# Mutations in a minibinder against an Oribacterium HPr domain-containing protein

The binder covers a mostly helical surface on the HPr domain-containing protein from Oribacterium sp. oral taxon 078. Isoleucine, leucine and alanine side chains form a nonpolar patch there, with an aspartate on one side, a tyrosine and an arginine on another, and a short loop alongside. All complexes described here are models, and every outcome is computed from them rather than measured.

Target sequence: MFSEKASGGTKMSTLNVMIPSAAGADDFVKKASGLPFDINLSAGSRVVDAKSILGILYLGVGKILQLTAASEELPYMKNTFSDYLV

Starting binder, a helical miniprotein of 86 residues: NNNLTEEDKETLRFIEFVEKEAELLFEEAKREKEKGNQEGVDKVLSFLKRVEKDSGGEEKKNSGVVAEEFKKLKEKAKAQIKELKQ

Structure prediction before any mutation:
């Protein structure tokens, strides 16, 4: 339902993030939705589209999540999500 | 109910969780509106609009009881938005 997977053959980079609340999740999705590339969040085996508020709430706020996108996007990811990096 | 999978039951519990979080934020927004704090109201409106949109998407991706519960979540968020904007 909320699952997403990385494309095969592309190098992927992962950042640790923490979204502190439901209000923070909305801000996170705003930032993610402005990006021109696919970006996912995961917790263990669960992977969701980082552009989905329901997906993020399903993973859970207030815990460390993994934010993943293509490696060439890493500098942009770090800059965009700097307030959430752990 | 008797024919629901464990995945369906988990999804229904998640929908209930989102509904309760939205209700808490909606009540907070009503109090902030009485105080004249439009920034607080706008943050909750942004969250509710995203819940409405994503719940509508999930309604269309699902069937049966799960789709019905996403539809109810969508309609409740829509009503909450309307009340805050009046």
């Amino acid at each position: 339902m909320f699952s997403e997977k990385a494309s095969g053959g592309t190098k992927m980079s992962t950042l640790n993030v923490m979204i502190p609340s439901a209000a923070g999740a909305d801000d996170f999705v705003k930032k993610a939705s402005g990006l021109p590339f696919d970006i996912n969040l995961s917790a263990g085996s669960r992977v969701v589209d980082a552009k989905s508020i329901l997906g993020i709430l399903y993973l859970g706020v207030g815990k460390i999540l993994q934010l993943t996108a293509a490696s060439e996007e890493l500098p942009y990811m770090k800059n965009t999500f700097s307030d959430y990096l752990v | 109910n008797n024919n629901l999978t464990e995945e369906d039951k988990e999804t229904l519990r998640f929908i209930e969780f989102v509904e309760k979080e939205a209700e808490l934020l909606f009540e907070e927004a009503k109090r902030e509106k009485e105080k004249g704090n439009q920034e607080g109201v706008d943050k909750v409106l942004s969250f509710l609009k995203r819940v409405e949109k994503d719940s509508g998407g999930e309604e269309k991706k699902n069937s049966g009881v799960v789709a019905e519960e996403f539809k109810k979540l969508k309609e409740k968020a829509k009503a909450q938005i309307k009340e805050l904007k009046q």

Each variant is made from the best design so far, called the parent, and compared with it. Target residues are always identified as such; all other residues, and all mutations, belong to the binder.

## p.Ser46His/p.Arg50Gln

The variant p.Ser46His/p.Arg50Gln is predicted to bind about as well as the parent, which is retained. In helix 2, His46 keeps the serine's hydrogen bond to target Asp26 and adds packing against target Asp26 and Lys30. Gln50 still touches target Ile53 but gives up the arginine's salt bridge to target Asp26 and its contact with target Val29. Elsewhere, Asp54 gains hydrogen bonds and Phe70 leaves target Leu54, so gains and losses may cancel.

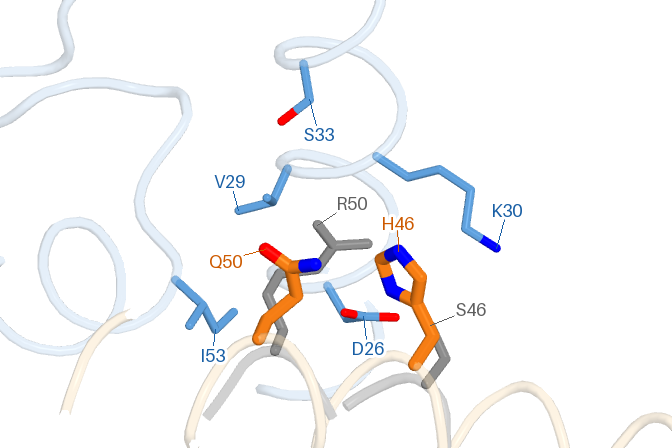
Close-up of p.Ser46His/p.Arg50Gln, with old side chains in gray, new ones in orange and target residues, including Asp26, Lys30 and Ile53, in blue. These views use one predicted model apiece and draw its polar contacts as dashes; the text counts only contacts that most of the models share.

## p.Val18Tyr/p.Glu58Tyr

With p.Val18Tyr/p.Glu58Tyr, the design is a far poorer predicted binder. In the parent, Val18 of helix 1 rests against target Leu54 and Leu57, while Glu58 of helix 2 only grazes the target. The variant cannot be placed reliably, so its contacts are unknown. Tyrosine may be too large for the valine's space, though either mutation could be responsible.

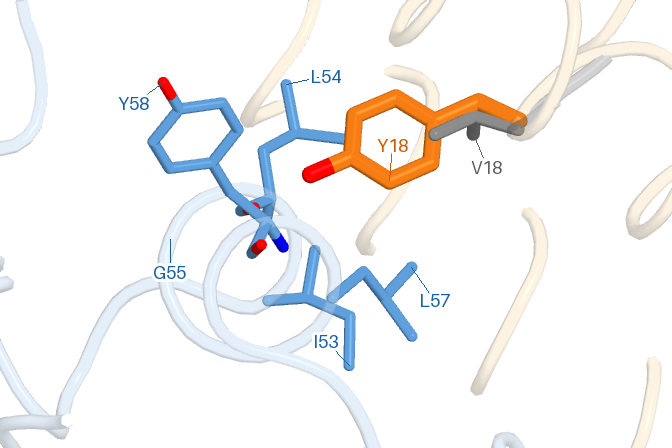
The p.Val18Tyr mutation, laid onto the parent's pose, beside target Leu54, Leu57 and Tyr58.

## p.Ser46Lys/p.Phe47Lys/p.Ser55Tyr/p.Asn62Tyr

The combination p.Ser46Lys/p.Phe47Lys/p.Ser55Tyr/p.Asn62Tyr gives a much poorer predicted binder, with no dependable model of the complex. The parent's Phe47 lies across target Ala22, Asp26, Ile53 and Leu57, and Ser46 hydrogen-bonds to target Asp26. Ser55 and the loop residue Asn62 make little or no contact. Placing a charge in the largely nonpolar site of Phe47 is a plausible cause, but it is not tested alone.

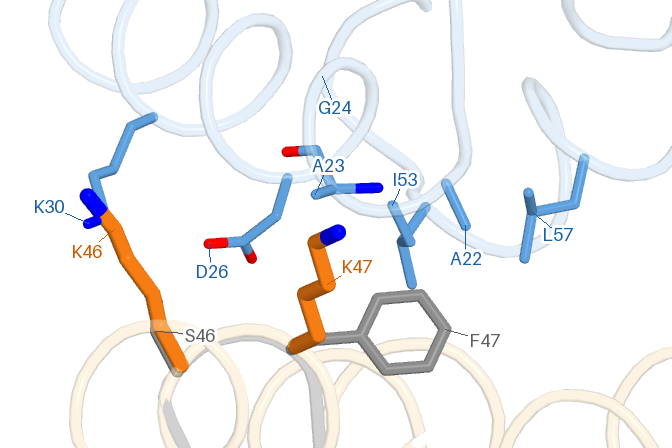
The p.Ser46Lys/p.Phe47Lys mutations, overlaid on the parent's pose, with target Ala22, Asp26, Ile53 and Leu57.

## p.Phe14Arg/p.Arg50Trp/p.Val51Tyr/p.Asp54Thr

The variant p.Phe14Arg/p.Arg50Trp/p.Val51Tyr/p.Asp54Thr is a far poorer predicted binder, and its position on the target is uncertain. In the parent, Phe14 of helix 1 contacts target Phe2, Leu54, Leu57 and Tyr58, surroundings that should suit arginine badly. The mutations also replace the salt-bridging Arg50, enlarge Val51 and remove the Asp54 carboxylate, which hydrogen-bonds to the backbone of target Ile53. Any of these could contribute.

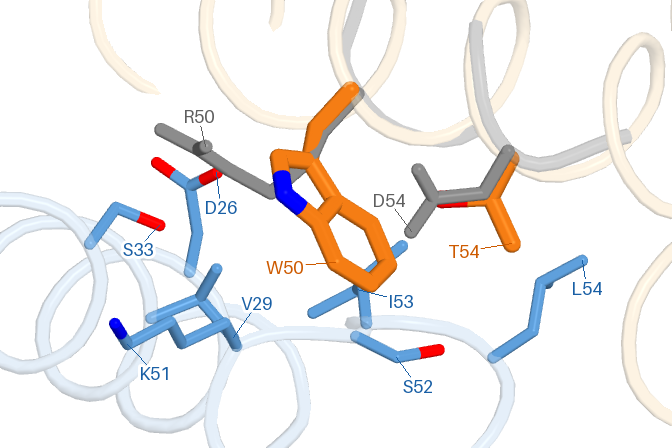
The p.Arg50Trp/p.Asp54Thr mutations, superimposed on the parent's pose, near target Asp26, Ser52, Ile53 and Leu54.

## p.Arg50Lys/p.Val51Trp

Introducing p.Arg50Lys/p.Val51Trp makes a much poorer predicted binder with no settled binding mode. Lysine preserves the positive charge that pairs with target Asp26, so suspicion falls more on tryptophan. Val51 only brushes target Ile53, and a bulky ring there may prevent helix 2 from seating.

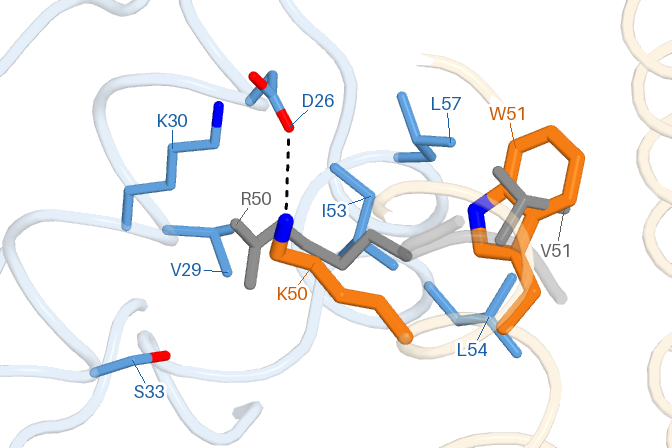
Close-up of p.Arg50Lys/p.Val51Trp with target Asp26, Val29, Ile53 and Leu54.

## p.Glu58Met/p.Phe70Asp

The pair p.Glu58Met/p.Phe70Asp yields a far poorer predicted binder. Phe70 reaches from helix 3 to target Leu54, whereas neither Asp70 nor Met58 keeps a consistent hold on the target. Since Glu58 is only marginally involved, exchanging the aromatic ring for a small charged group is the likelier problem.

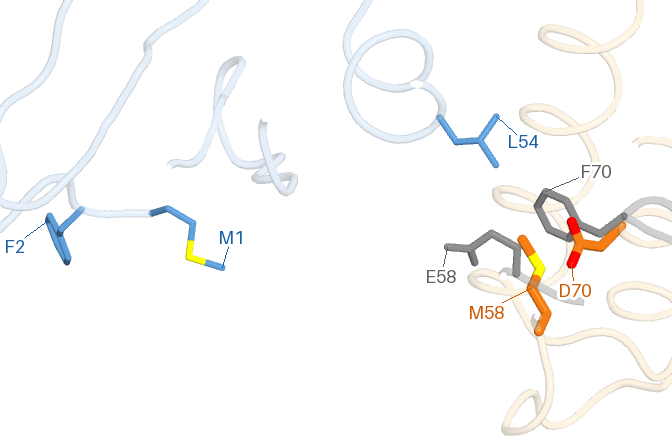
Close-up of p.Glu58Met/p.Phe70Asp with target Met1, Phe2 and Leu54.

## p.Glu10Asp/p.Phe70Leu

With p.Glu10Asp/p.Phe70Leu, the design is a poorer predicted binder. Glu10 in helix 1 forms a salt bridge with target Arg46, and both hydrogen-bonds to and leans on target Tyr58. Asp10 has the same charge but maintains none of these contacts, presumably because it is one methylene shorter. Leu70 also loses the phenylalanine's contact with target Leu54.

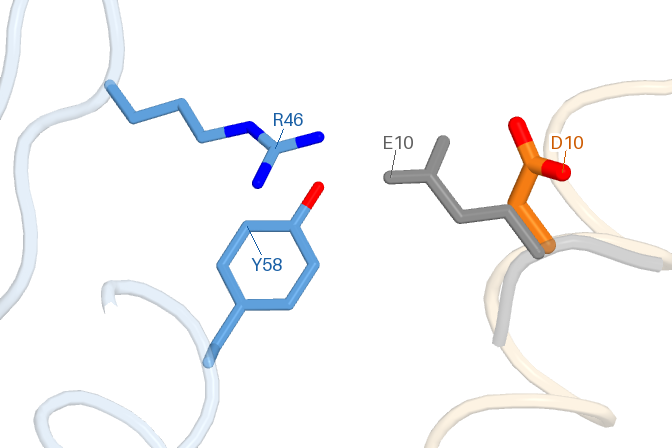
The p.Glu10Asp mutation beside target Arg46 and Tyr58.

## p.Phe14Leu/p.Phe47Tyr

The variant p.Phe14Leu/p.Phe47Tyr is a poorer predicted binder than the parent. Leu14 retains target Leu57 and Tyr58 but no longer reaches target Phe2 or Leu54. Tyr47 keeps most of the phenylalanine's neighbors but loses target Leu57. Both mutations are conservative, yet each reduces coverage of the target's leucines, which may explain the decline.

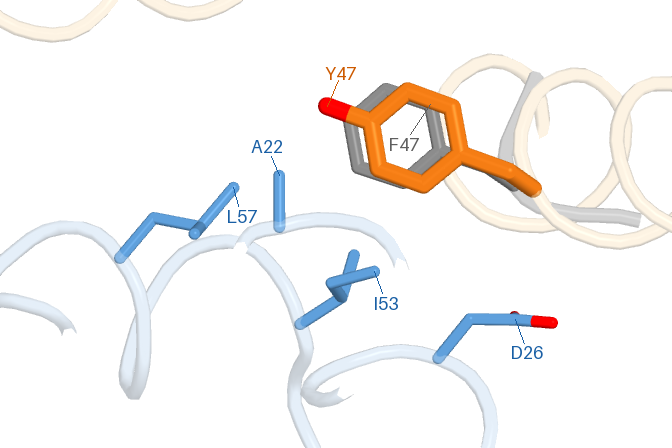
The p.Phe47Tyr mutation among target Ala22, Asp26, Ile53 and Leu57.

## p.Glu10Asp/p.Val51Tyr

The mutations p.Glu10Asp/p.Val51Tyr produce a poorer predicted binder. Asp10 again fails to engage target Arg46 and Tyr58. Tyr51 gains packing against target Leu54, where valine only skims target Ile53, but this apparently does not compensate, and the added bulk may carry its own cost.

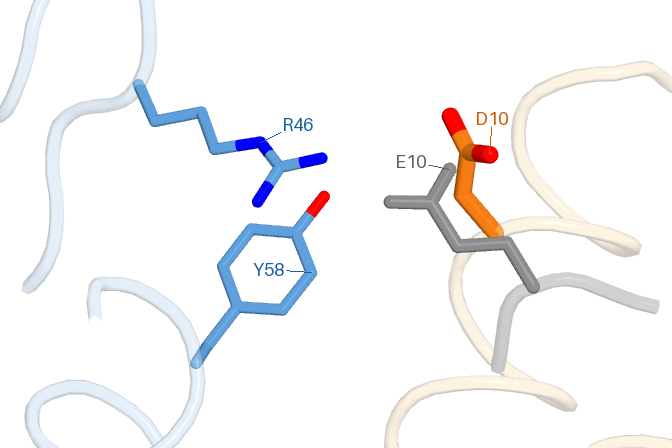
Target Arg46 and Tyr58, shown with the binder's p.Glu10Asp mutation.

## p.Phe47Ile/p.Arg50His

Carrying p.Phe47Ile/p.Arg50His, the design is a much poorer predicted binder. Ile47 keeps the nonpolar contacts but loses target Asp26. His50 offers that aspartate a hydrogen bond in place of a salt bridge and no longer meets target Val29. The salt bridge from Glu10 to target Arg46 also disappears, suggesting that changes in helix 2 can be felt across the interface.

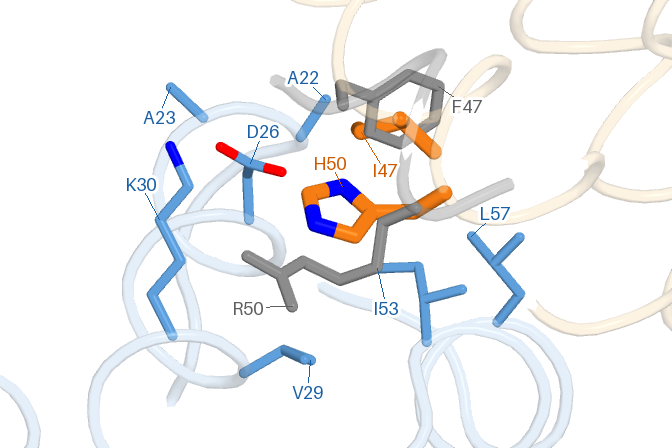
Close-up of p.Phe47Ile/p.Arg50His with target Ala22, Asp26, Val29, Ile53 and Leu57.

## p.Asp8Glu/p.Leu25Met

The variant p.Asp8Glu/p.Leu25Met is a better predicted binder and becomes the parent. Both positions lie in helix 1. Leu25 hardly reaches target Ala22, whereas Met25 settles against target Ala23; position 8 has no lasting target contact before or after. The longer, flexible methionine may extend the nonpolar interface, although its effect is not separated from that of Glu8.

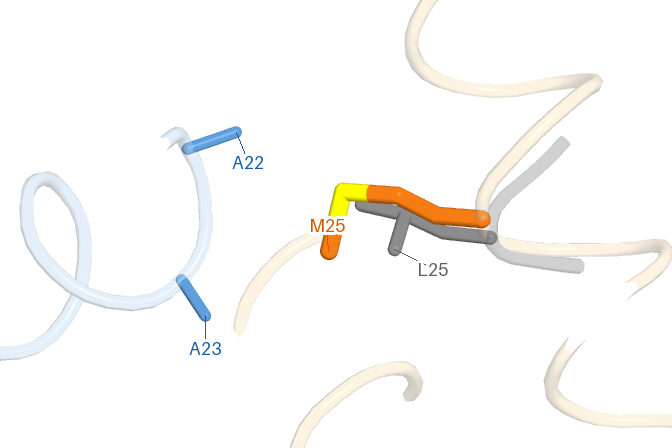
The p.Leu25Met mutation beside target Ala22 and Ala23.

## p.Phe47Ile/p.Phe70Ile

The pair p.Phe47Ile/p.Phe70Ile makes a far poorer predicted binder. Ile47 loses target Leu57, and Ile70 loses target Leu54. The binder shifts, bringing Phe17 against target Arg46 and Tyr58 and Val18 against target Tyr58, while Glu10 lets go of both. Branched aliphatic side chains seem unable to stand in for these rings together.

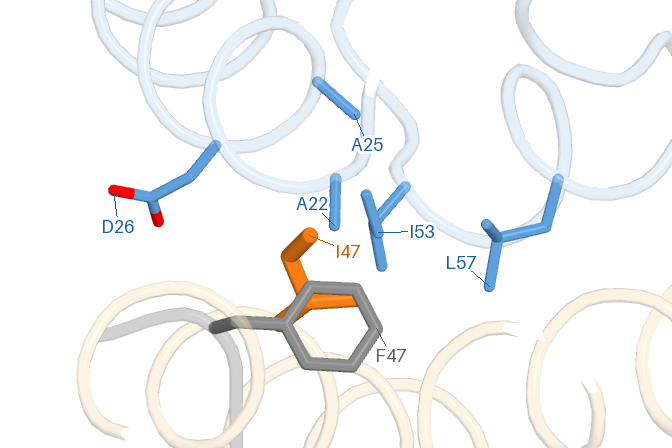
The p.Phe47Ile mutation with target Ala22, Asp26, Ile53 and Leu57.

## p.Phe14Tyr/p.Arg50Leu

With p.Phe14Tyr/p.Arg50Leu, the design is a much poorer predicted binder, and no trustworthy arrangement emerges. Tyrosine adds a hydroxyl where Phe14 meets the target's leucines, and Leu50 cannot form a salt bridge with target Asp26. Either could be costly, and there are no reliable new contacts to distinguish them.

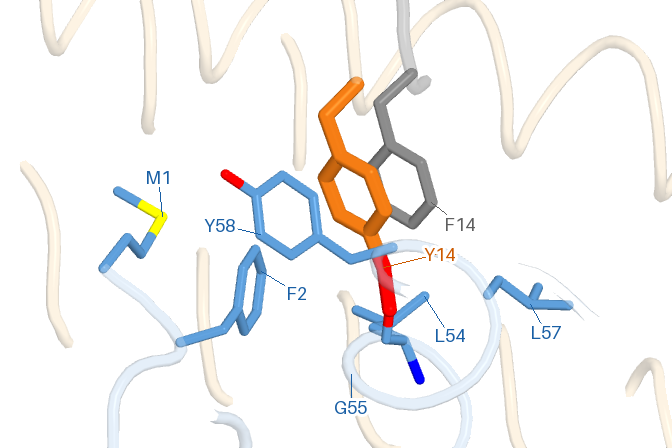
The p.Phe14Tyr mutation near target Phe2, Leu54, Leu57 and Tyr58.

## p.Arg50Lys/p.Lys61Glu

Introducing p.Arg50Lys/p.Lys61Glu gives a better predicted binder, and both mutations are carried forward. Lys50 preserves the salt bridge to target Asp26 and the packing against target Val29 and Ile53, and also lies against the aspartate. Position 61 stays out of steady contact. New hydrogen bonds join the Phe47 backbone to target Asp26, and Asp54 to target Ser52 and the backbone of target Leu54, while Met25 leaves target Ala23.

Neither mutation can take sole credit. Lysine is evidently tolerated, however, which supports tryptophan as the problem in p.Arg50Lys/p.Val51Trp.

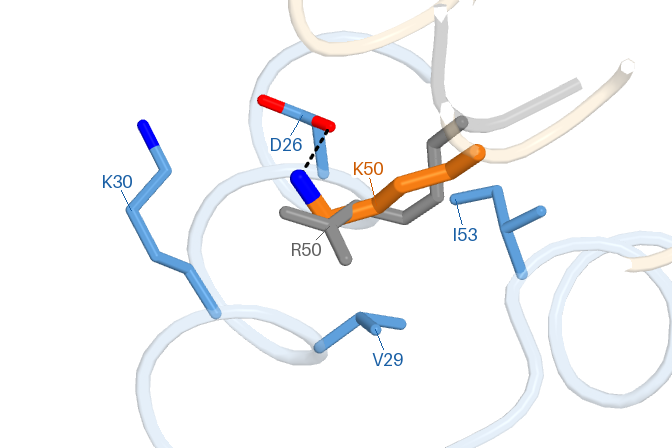
The p.Arg50Lys mutation with target Asp26, Val29, Lys30 and Ile53.

## p.Glu21Ile/p.Asp54Ser

The mutations p.Glu21Ile/p.Asp54Ser leave predicted binding essentially unchanged and are not kept. Position 21 in helix 1 just grazes target Ala22 with either side chain. Ser54 still touches target Leu54 but loses the aspartate's hydrogen bonds and its packing against target Ile53, while Lys50 gains contact with target Lys30. The contacts do not explain why these losses cost so little.

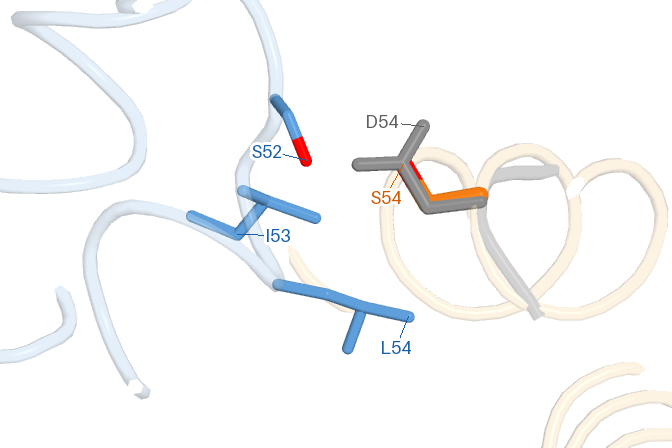
The p.Asp54Ser mutation beside target Ser52, Ile53 and Leu54.

## p.Glu58Met/p.Phe70Thr

The variant p.Glu58Met/p.Phe70Thr is a poorer predicted binder. Met58, like the glutamate, makes only glancing contact with target Leu54. Thr70 loses the ring's packing against that leucine, and Glu10 stops leaning on target Tyr58. The smaller side chain at position 70 is again the more likely cause.

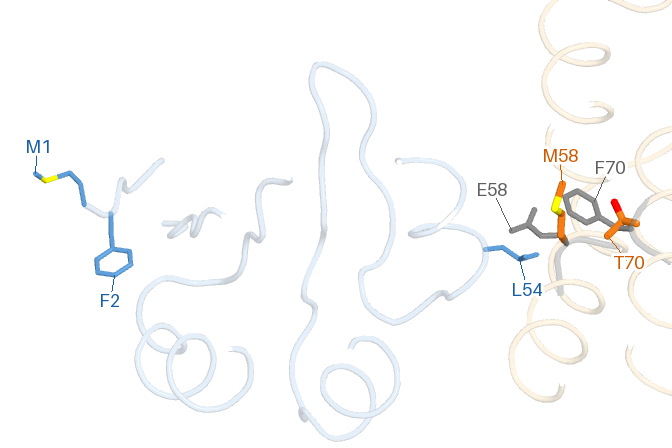
Close-up of p.Glu58Met/p.Phe70Thr with target Met1, Phe2 and Leu54.

## p.Glu10Val/p.Phe70Leu

The pair p.Glu10Val/p.Phe70Leu yields a far poorer predicted binder. Valine can supply neither the salt bridge to target Arg46 nor the hydrogen bond to target Tyr58. Leu70 contacts target Met1 instead of target Leu54, and Asp54 loses its hydrogen bond to that leucine's backbone. The polar and nonpolar losses probably add up.

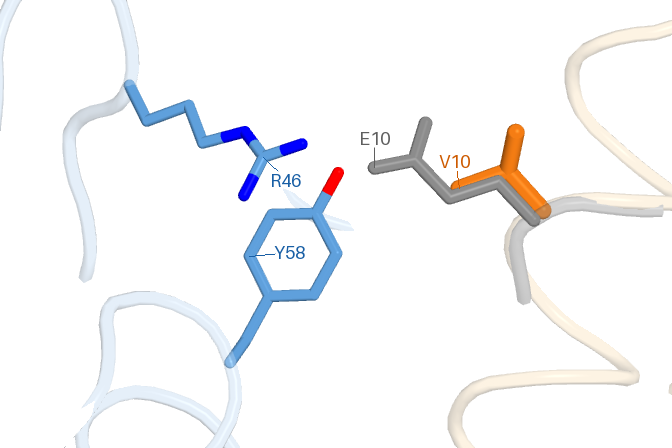
The p.Glu10Val mutation beside target Arg46 and Tyr58.

## p.Phe14Leu/p.Phe47Leu/p.Lys50Tyr/p.Asp54Glu

With p.Phe14Leu/p.Phe47Leu/p.Lys50Tyr/p.Asp54Glu, the design is a much poorer predicted binder that cannot be positioned with confidence. It lacks both rings that cover target Leu57 in the parent, as well as the positive charge facing target Asp26. Those losses could account for the result, so little can be learned here about Glu54.

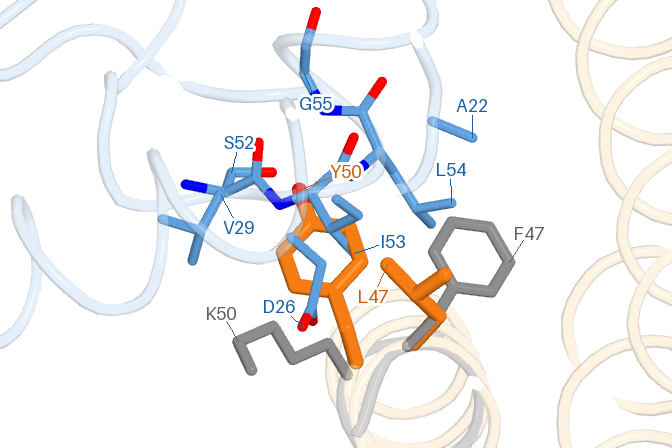
The p.Phe47Leu/p.Lys50Tyr mutations, laid onto the parent's pose, with target Ala22, Asp26, Val29 and Ile53.

## p.Asn1Ser/p.Lys50Arg/p.Asp54Glu/p.Phe70Trp

With p.Asn1Ser/p.Lys50Arg/p.Asp54Glu/p.Phe70Trp, the design is a better predicted binder and replaces the parent. Arg50 maintains the salt bridge to target Asp26. Glu54 keeps the hydrogen bonds to target Ser52 and the backbone of target Ile53 and Leu54, and adds packing against the serine. A carboxylate should suit this spot, since backbone amides are exposed at the start of a helix.

Trp70 holds the contact with target Leu54 that the smaller replacements lose, while position 1 remains off the interface. Met25 now meets target Ala22 and Ala23, and the Phe47 backbone loses its hydrogen bond to target Asp26. Larger side chains of similar chemistry at positions 54 and 70 may improve the fit, but no mutation is isolated.

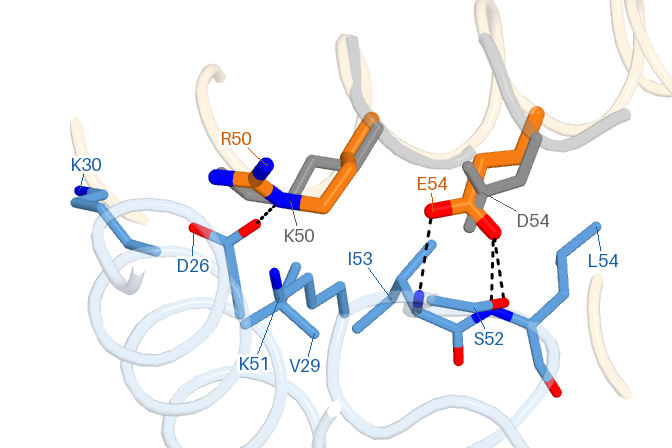
Close-up of p.Lys50Arg/p.Asp54Glu with target Asp26, Val29, Ser52, Ile53 and Leu54.

## The resulting design

The best design carries p.Asn1Ser/p.Asp8Glu/p.Leu25Met/p.Asp54Glu/p.Lys61Glu/p.Phe70Trp, with position 50 back at its original arginine. It is a far better predicted binder than the starting design, and its interface is modelled with confidence.

Final sequence: SNNLTEEEKETLRFIEFVEKEAELMFEEAKREKEKGNQEGVDKVLSFLKRVEKESGGEEKENSGVVAEEWKKLKEKAKAQIKELKQ

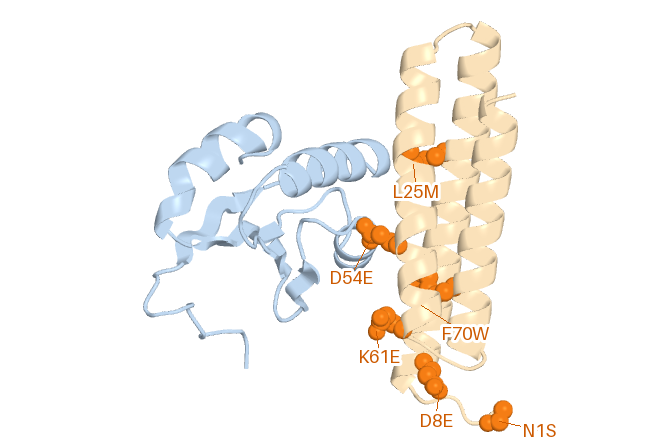
The whole final complex, with the target in pale blue, the binder in pale orange and side chains that differ from the start as orange spheres.

## What this target wants from a binder

The predictions favor aromatic coverage of the patch formed by target Ile53, Leu54 and Leu57: phenylalanine at binder positions 14 and 47, and phenylalanine or tryptophan at 70. A compact Val18 fits alongside, and Met25 extends the contact to target Ala22 and Ala23.

Around that patch, they favor glutamate at 10, long enough to reach target Arg46 and Tyr58, and arginine or lysine at 50 facing target Asp26, supported by a hydrogen bond from Ser46. An acidic residue at 54 engages target Ser52 and the adjoining backbone. There is some latitude here, since variants with His46 and Gln50, or with Ser54, match their parents.

Because mutations always come in groups, lessons about single positions remain inferences. The predictions nevertheless disfavor smaller or more polar replacements for the aromatic residues, a shorter side chain at 10, and bulky rings at 18, 50 or 51.